# Substitutions in a minibinder against restriction endonuclease subunit S

The target was restriction endonuclease subunit S from *Mycoplasma bradburyae*.

Target sequence: MTKKNKYSKISDFASIKNGKNNVSDSLSQGKYPFFDRSKNIKYSNEYLFDTKAIIIPGEGSEFFPRYFEGKFDLHQRCYAIYDIKDIDPKYLYYYILVNKSLLRKRAGGSTVSSLRMGDIANFPLLLPDLKKTKFNFKYLI

Starting binder: DDEKVELTDSEYLIVAIVAKALMIEGERVQKQFPDYVVKLPKRVYRDKNGDLHIVTEIKLVPRRKKQ

Folding the sequences together gives this model.
């Protein structure tokens, strides 16, 4: 018999941090991707993270997540969800992608929607039993 | 594989989330590659240890010529 007091949210399974750099620090070419709020990939010769991460723009209309593994730099108004434990990172990525409209509803601001760290950290996480489930992704061109 | 797989309620939910995510990513990729048709094959099978595998793909197929 289990008492219902368990809350599942993204921060229960992952760390969340914003970046430190501005677009003016980015390059048209470089060693590492620089993720900002735009759709276009920019570059940097420095990196802030070397990890598996789900990257979410902190301002805009869609909050479309990206999945990346490796070394990357990150805009101060973008968030990385990383050090994901106890759940498959690809499940979490798919879950956020499917629910981005609900994430948008939590966003603040009057003219341009923006996300605070808490809007991501406290976002509800639906936890099916993942123990016996494996995810394989093929990207074939 | 084409094998029919019995799913628990939890596994059904997982497969549904993956299927919807794949469609959303496919739409994004389709906009990026308008000269292609984006195919989104998904395979679900259970291995001999009882683990469920969800294998997803994004494939680009050239469009059929109109004339």
């Amino acid at each position: 018999m289990t008492k219902k007091n368990k809350y599942s949210k993204i921060s229960d399974f992952a760390s969340i941090k914003n970046g430190k750099n501005n677009v003016s620090d980015s390059l048209s070419q470089g060693k590492y991707p620089f993720f900002d709020r735009s759709k276009n990939i920019k570059y940097s010769n420095e990196y802030l993270f070397d990890t598996k991460a789900i990257i979410i723009p902190g301002e805009g209309s869609e909050f479309f997540p990206r999945y990346f593994e490796g070394k990357f730099d990150l805009h101060q108004r973008c968030y990385a969800i990383y050090d994901i434990k106890d759940i498959d990172p690809k499940y979490l990525y798919y879950y956020i992608l499917v629910n981005k409209s609900l994430l948008r509803k939590r966003a603040g601001g009057s003219t341009v929607s923006s996300l605070r760290m808490g809007d991501i950290a406290n976002f509800p996480l639906l936890l099916p039993d993942l123990k016996k489930t494996k995810f394989n992704f093929k990207y074939l061109i | 594989d084409d094998e029919k797989v019995e799913l628990t309620d939890s596994e059904y939910l997982i497969v549904a989330i993956v299927a919807k995510a794949l469609m959303i990513e496919g739409e994004r990729v389709q906009k990026q590659f308008p000269d292609y048709v984006v195919k989104l094959p998904k395979r679900v099978y259970r291995d001999k240890n009882g683990d469920l595998h969800i294998v997803t793909e994004i494939k680009l197929v050239p469009r059929r010529k109109k004339q």

Every structure and outcome here was predicted; none was measured.

## Step 1: p.Glu25Asp + p.Ile54Ala

Glu25, on the binder's first helix, grazed target Tyr93 and Leu97. Ile54, on its third strand, lay against target Thr133 and Phe135 and shared backbone hydrogen bonds with Lys134 and Asn136.

The predicted effect on affinity was severely detrimental. No reliable pose emerged, perhaps partly because alanine offered less nonpolar surface. The starting binder remained the working design, replaceable only by an improvement.

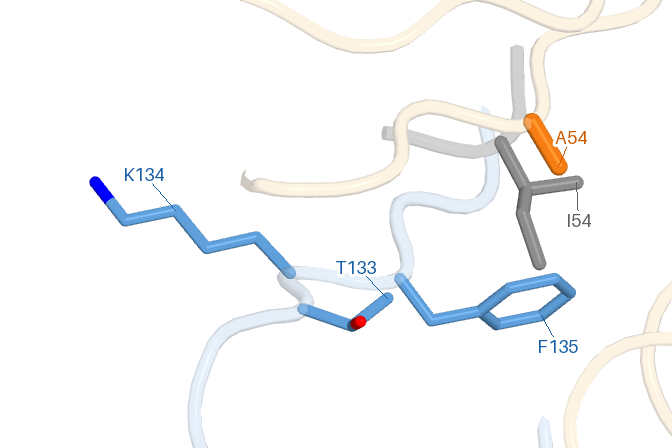
Binder p.Ile54Ala (old side chain gray, new orange) with target Thr133, Lys134 and Phe135 (blue). Dashes in these pictures mark polar contacts in a single prediction; a bond that most other predictions lack is treated as absent in the text.

## Step 2: p.Ile14Ala + p.Asp51Tyr

Binder helix residue Ile14 touched target Pro128, Leu130, Thr133 and Phe135; strand residue Asp51 met target Lys132 and salt-bridged Lys134.

The computed verdict was stabilizing for binding, and this became the working design. Ala14 contacted target Tyr91, Tyr51 retained both lysines, and binder Ile17 gained target Val98. The smaller alanine may have let the helix resettle, though neither substitution was tested alone.

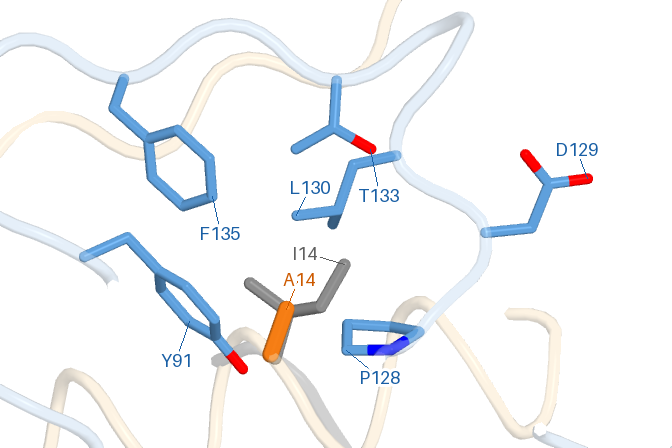
Binder p.Ile14Ala with target Tyr91, Pro128 and Phe135.

## Step 3: p.Leu13Ile + p.Lys20Glu

On the binder helix, Leu13 touched target Leu126, and Lys20 target Val98.

Modelled binding deteriorated sharply versus the working design. The binder could not be placed reliably, so contacts offered no explanation.

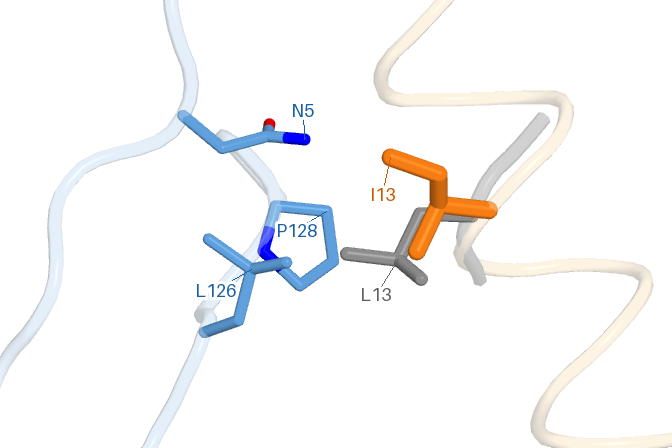
Binder p.Leu13Ile, overlaid on the earlier pose, with target Leu126 and Pro128.

## Step 4: p.Leu52Glu + p.Thr56Glu

Binder Leu52 paired backbones with target Lys132 and Lys134; Thr56 did so with target Asn136 and Lys138 while touching Phe137.

The variant was expected to bind far more weakly. No dependable pose appeared; two added carboxylates, costly to strip of water, may have disfavored strand pairing.

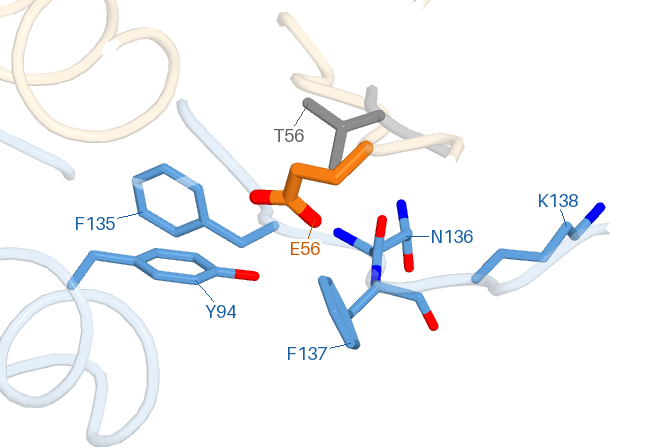
Binder p.Thr56Glu with target Asn136, Phe137 and Lys138.

## Step 5: p.Leu13Arg + p.Tyr51Leu

Binder Leu13 rested on target Leu126, and Tyr51 on target Lys132 and Lys134.

With this pair, predicted binding came out much weaker. In a different pose, Arg13 met target Tyr94 and Leu51 had no lasting partner. A charge at a nonpolar contact, or the lost ring, could have been responsible.

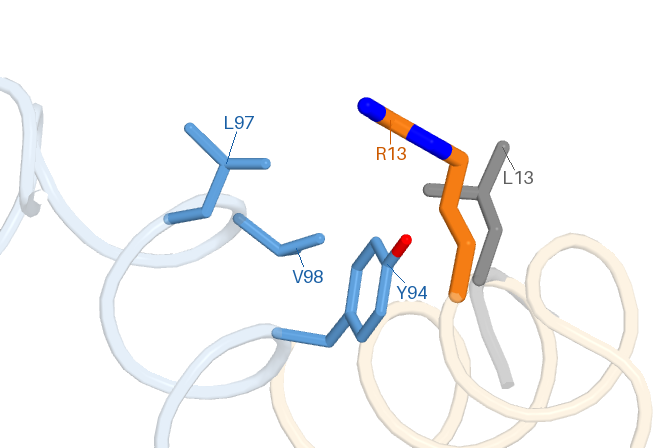
Binder p.Leu13Arg, the old binder overlaid on the new pose, with target Tyr94, Leu97 and Val98.

## Step 6: p.Ser10Tyr + p.Ala21Gly

Binder Ser10 touched target Pro128 and Asp129, hydrogen-bonding to the latter's backbone. Farther along the helix, Ala21 touched target Tyr94.

The predicted effect on affinity was beneficial, and both substitutions were kept. Tyr10 lay against target Lys4 and Pro128, while Gly21 only brushed target Tyr94, Leu97 and Val98. Added aromatic contact or relieved crowding may have outweighed the lost hydrogen bond.

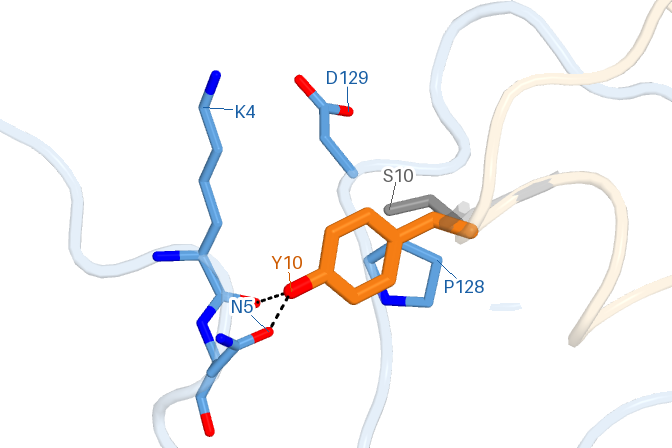
Binder p.Ser10Tyr with target Lys4, Pro128 and Asp129.

## Step 7: p.Val18Met + p.Arg28Ser + p.Leu52Tyr + p.His53Phe

Binder Val18 sat among target Tyr91, Phe135 and Phe137; Arg28 touched target Phe64 and hydrogen-bonded to Tyr93 and the Pro65 backbone. Binder Leu52 and His53 lined target Lys132 through Lys134.

The computed verdict was strongly destabilizing for binding. The pose shifted: Met18 still met aromatic rings and Tyr52 and Phe53 stayed along the target strand, but Ser28 lost contact. Removing arginine's anchorage plausibly contributed.

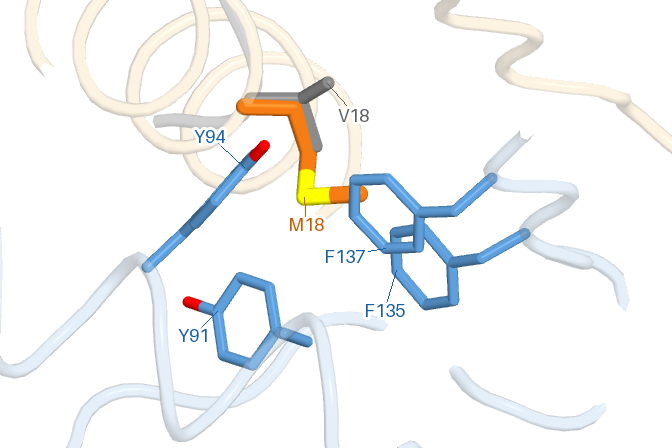
Binder p.Val18Met with target Tyr91, Tyr94, Phe135 and Phe137.

## Step 8: p.Tyr10Ser + p.Ala14Lys + p.Ile17Phe + p.Lys59Glu

Binder Tyr10 touched target Lys4 and Pro128, Ala14 met target Tyr91, and Ile17 nestled among target Tyr91, Tyr94, Tyr95 and Val98. Binder Lys59 skimmed target Leu140.

Modelled binding deteriorated greatly. The pose changed, leaving these positions only a faint contact between Phe17 and target Val98. Larger residues at 14 and 17 probably crowded the tyrosines.

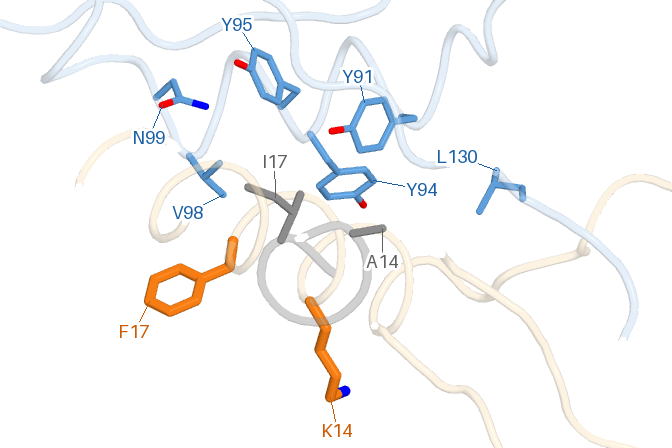
Binder p.Ile17Phe + p.Ala14Lys with target Tyr91, Tyr94, Tyr95 and Val98.

## Step 9: p.Tyr10Ser + p.Ile17Arg + p.Arg28Lys + p.Glu57Gly

Binder Tyr10 met target Lys4 and Pro128, and Ile17 the target's tyrosine cluster. Arg28 engaged target Phe64, Pro65 and Tyr93, and Glu57 target Lys138.

This variant was expected to show far weaker binding. The binder sat differently, and of the new residues only Arg17 held a contact, with target Val98. Its charge likely suited the hydrophobic patch poorly.

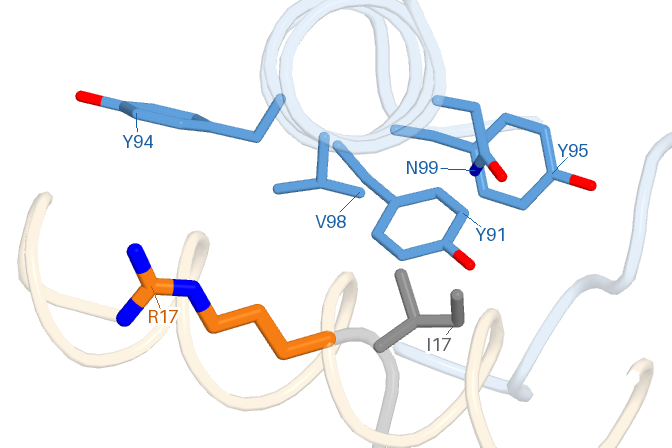
Binder p.Ile17Arg with target Tyr91, Tyr94, Tyr95 and Val98.

## Step 10: p.Tyr10Asp + p.Gln32Glu + p.Phe33Asn + p.Lys59Glu

Binder Tyr10 leaned on target Lys4 and Pro128, Gln32 and Phe33 lacked stable partners, and Lys59 grazed target Leu140.

With these substitutions, predicted binding came out stronger, and all entered the working design. Asp10 hydrogen-bonded to target Asp129's backbone despite their like charges, Glu32 salt-bridged target Arg66, Glu59 settled against target Leu140, and Asn33 stayed unengaged. Binder Glu25 also gained a salt bridge to target Lys90. Better charge pairing was a plausible cause, with no single substitution isolated.

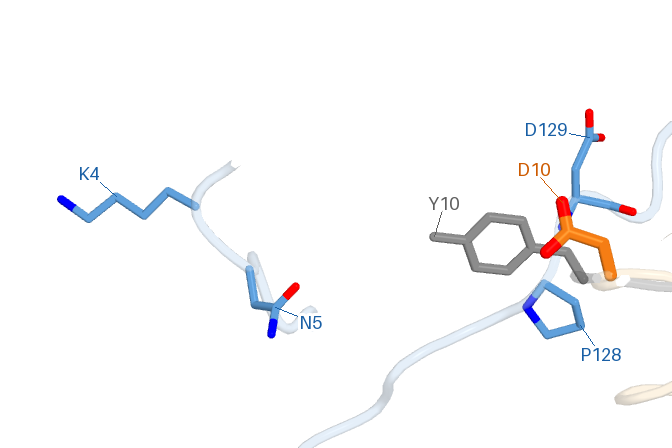
Binder p.Tyr10Asp with target Lys4, Pro128 and Asp129.

## Step 11: p.Asp10Ile + p.Ile24Met + p.Glu25Tyr + p.Arg28Gln

Binder Asp10 bonded to target Asp129, and Ile24 touched target Phe64, Leu97 and Val98. Glu25 engaged target Lys90, Tyr93 and Tyr94, and Arg28 target Phe64 through Arg66.

The predicted effect on affinity was severely detrimental. No trustworthy pose remained, possibly because several polar anchors vanished together.

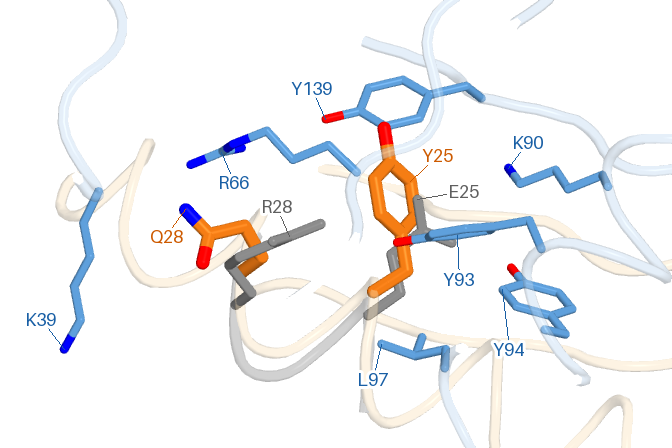
Binder p.Arg28Gln + p.Glu25Tyr, overlaid on the earlier pose, with target Arg66, Lys90 and Tyr94.

## Step 12: p.Val18Leu + p.Glu57Asp

Binder Val18 contacted target Tyr91, Tyr94, Phe135 and Phe137; Glu57 lay along target Lys138.

The computed verdict was destabilizing for binding. Leu18 kept the same partners and Asp57 added a hydrogen bond to target Tyr139's backbone, but binder Glu25 lost its bonds to target Lys90 and Tyr94. These conservative substitutions may have disturbed the fit elsewhere.

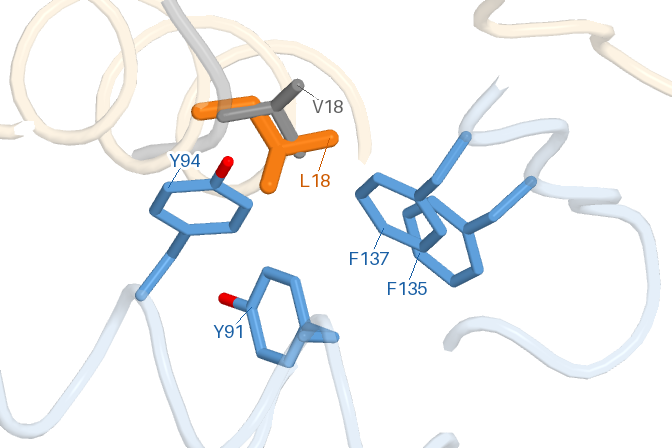
Binder p.Val18Leu with target Tyr91, Tyr94, Phe135 and Phe137.

## Step 13: p.Glu25Ile + p.Glu57Gln

Binder Glu25 salt-bridged target Lys90 and hydrogen-bonded to Tyr94; binder Glu57 touched target Lys138.

The variant was expected to bind much more weakly. It yielded no reliable pose; removing two negative charges beside target lysines was a possible reason.

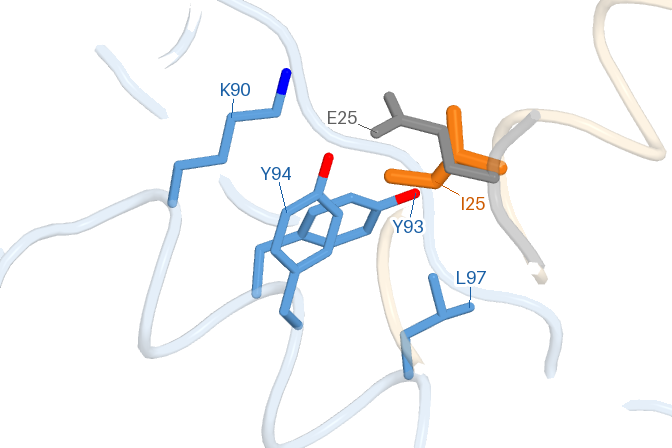
Binder p.Glu25Ile, overlaid on the earlier pose, with target Lys90, Tyr93 and Tyr94.

## Step 14: p.Ile17Val + p.Ile58Asn

Binder Ile17 spanned the target's tyrosine cluster and Val98. Binder Ile58 touched target Tyr139 and paired backbones with Lys138 and Leu140.

With both replaced, predicted binding came out far weaker. Val17 no longer reached target Val98, and Asn58 merely touched target Leu140. Reduced nonpolar contact and a frayed strand pairing probably both mattered.

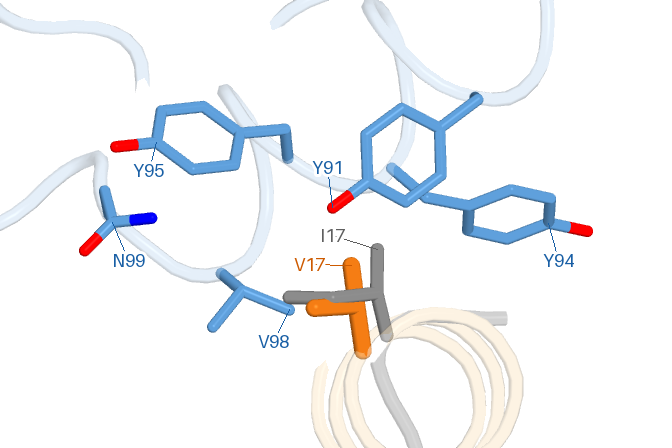
Binder p.Ile17Val with target Tyr91, Tyr94, Tyr95 and Val98.

## Step 15: p.Asp10Tyr + p.Glu32Tyr + p.Leu52Ala + p.Glu59Asp

Binder Asp10 bonded to target Asp129, Glu32 to target Arg66, and Leu52 to the target strand; Glu59 touched target Leu140.

Modelled binding deteriorated steeply. Tyr10 covered target Leu126 through Pro128 and Ala52 kept its backbone bonds, but Tyr32 disengaged and Asp59 scarcely reached target Leu140. The lost salt bridge may have contributed.

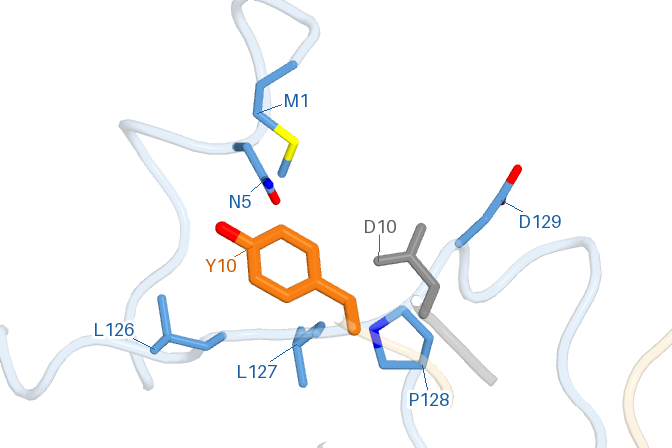
Binder p.Asp10Tyr with target Leu126, Leu127, Pro128 and Asp129.

## Step 16: p.Asp10Ile + p.Gly21Asn + p.Leu52Thr + p.Val55Ser

Binder Asp10 met target Pro128 and Asp129, while Gly21 skimmed target Tyr94, Leu97 and Val98. Leu52 paired with the target strand, and Val55 touched target Asn136.

The predicted effect on affinity was highly detrimental. With no dependable pose, the cause stayed uncertain, though asparagine may have crowded position 21.

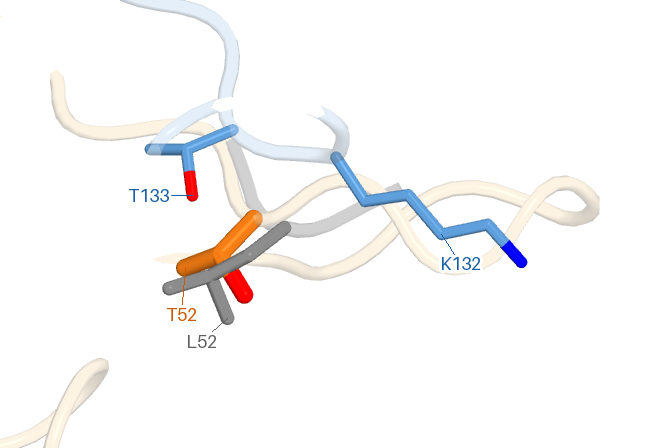
Binder p.Leu52Thr, overlaid on the earlier pose, with target Lys132 and Thr133.

## Step 17: p.Asp10Leu + p.Val29Glu

Binder Asp10 hydrogen-bonded to target Asp129's backbone, and helix residue Val29 touched target Tyr139.

The computed verdict was roughly neutral for binding, so the working design stood. Leu10 lay against target Leu126 through Pro128, and Glu29 hydrogen-bonded to target Tyr139. These gains apparently balanced losses, including binder Ile24's contact with target Phe64.

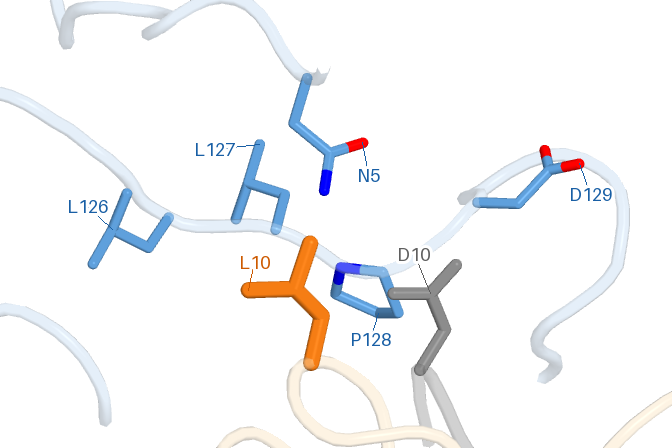
Binder p.Asp10Leu with target Leu126, Leu127, Pro128 and Asp129.

## Step 18: p.Leu13Met + p.Glu25Arg + p.Glu59Ile + p.Leu60Phe

Binder Leu13 touched target Pro128, Glu25 salt-bridged target Lys90, and Glu59 and Leu60 lined target Tyr139 through Ile141.

Modelled binding deteriorated heavily. In a shifted pose, Met13 met target Tyr94 while the other new residues disengaged. Reversing the charge facing target Lys90 was a likely contributor.

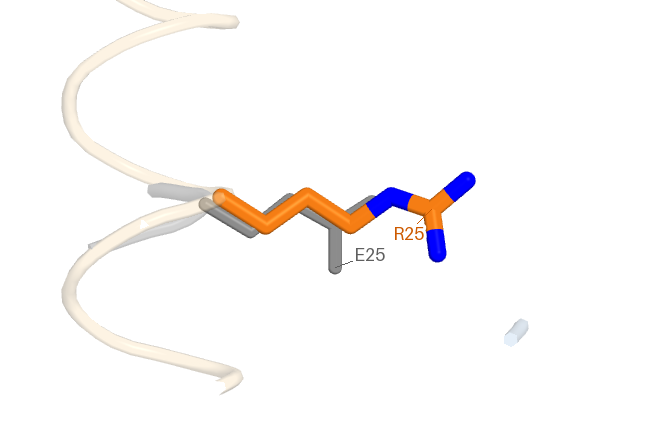
Binder p.Glu25Arg, the old binder overlaid on the new pose, with no target residue near enough to draw.

## Step 19: p.Asp10Ser + p.Leu60Asp

Binder Asp10 engaged target Pro128 and Asp129; Leu60 touched target Tyr139 and Ile141 and paired backbones with Leu140.

The variant was expected to bind far more weakly. Ser10 preserved the contacts and hydrogen bond, whereas Asp60 only brushed target Leu140, suggesting that losing leucine was the main cost.

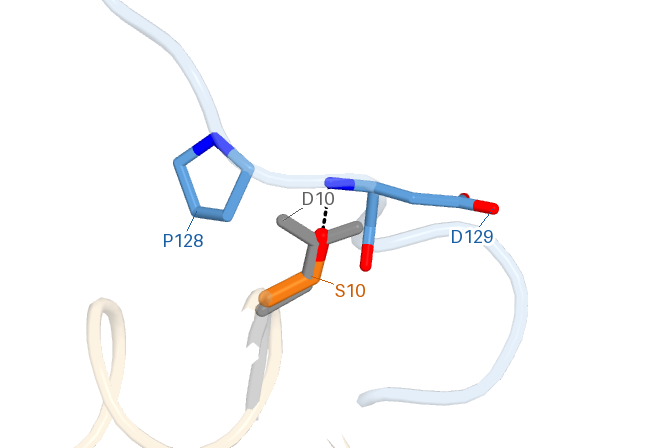
Binder p.Asp10Ser with target Pro128 and Asp129.

## The final design

The working design from step 10 was best overall, with predicted binding far better than at the start. It carried p.Ser10Asp + p.Ile14Ala + p.Ala21Gly + p.Gln32Glu + p.Phe33Asn + p.Asp51Tyr + p.Lys59Glu.

Final binder: DDEKVELTDDEYLAVAIVAKGLMIEGERVQKENPDYVVKLPKRVYRDKNGYLHIVTEIELVPRRKKQ

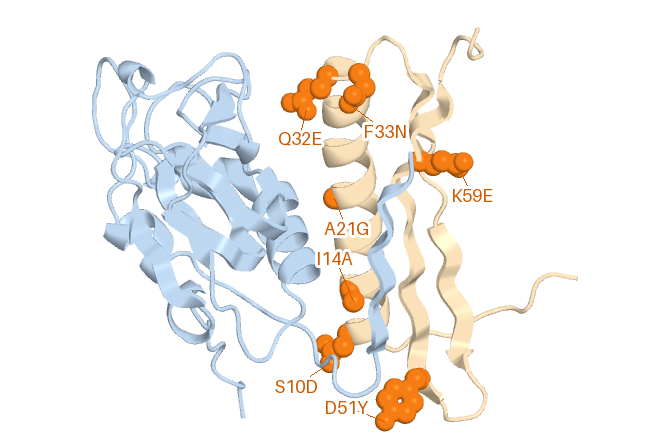
The final complex, with the target pale blue, the binder pale orange and side chains differing from the start as orange spheres.

## What this target wanted from a binder

The predictions favored a helix presenting aliphatic Ile17, Val18 and Ile24 to the target's aromatic-rich surface, with small residues at 14 and 21. Around that core, binder Glu25 and Glu32 paired with target Lys90 and Arg66, and binder Arg28 held target Pro65's backbone. Position 10 appeared more permissive, offering either a hydrogen bond or nonpolar packing.

They also favored a strand paired along target Lys132 through Leu140, with Tyr51 at one end and hydrophobic Ile54, Ile58 and Leu60 along it. Changes to avoid included bulk at binder positions 14, 17 and 21, charge at 17 or 56, loss of Glu25 or Arg28, and small or polar replacements for those strand hydrophobes. Because substitutions always came in groups, each positional preference remained an inference.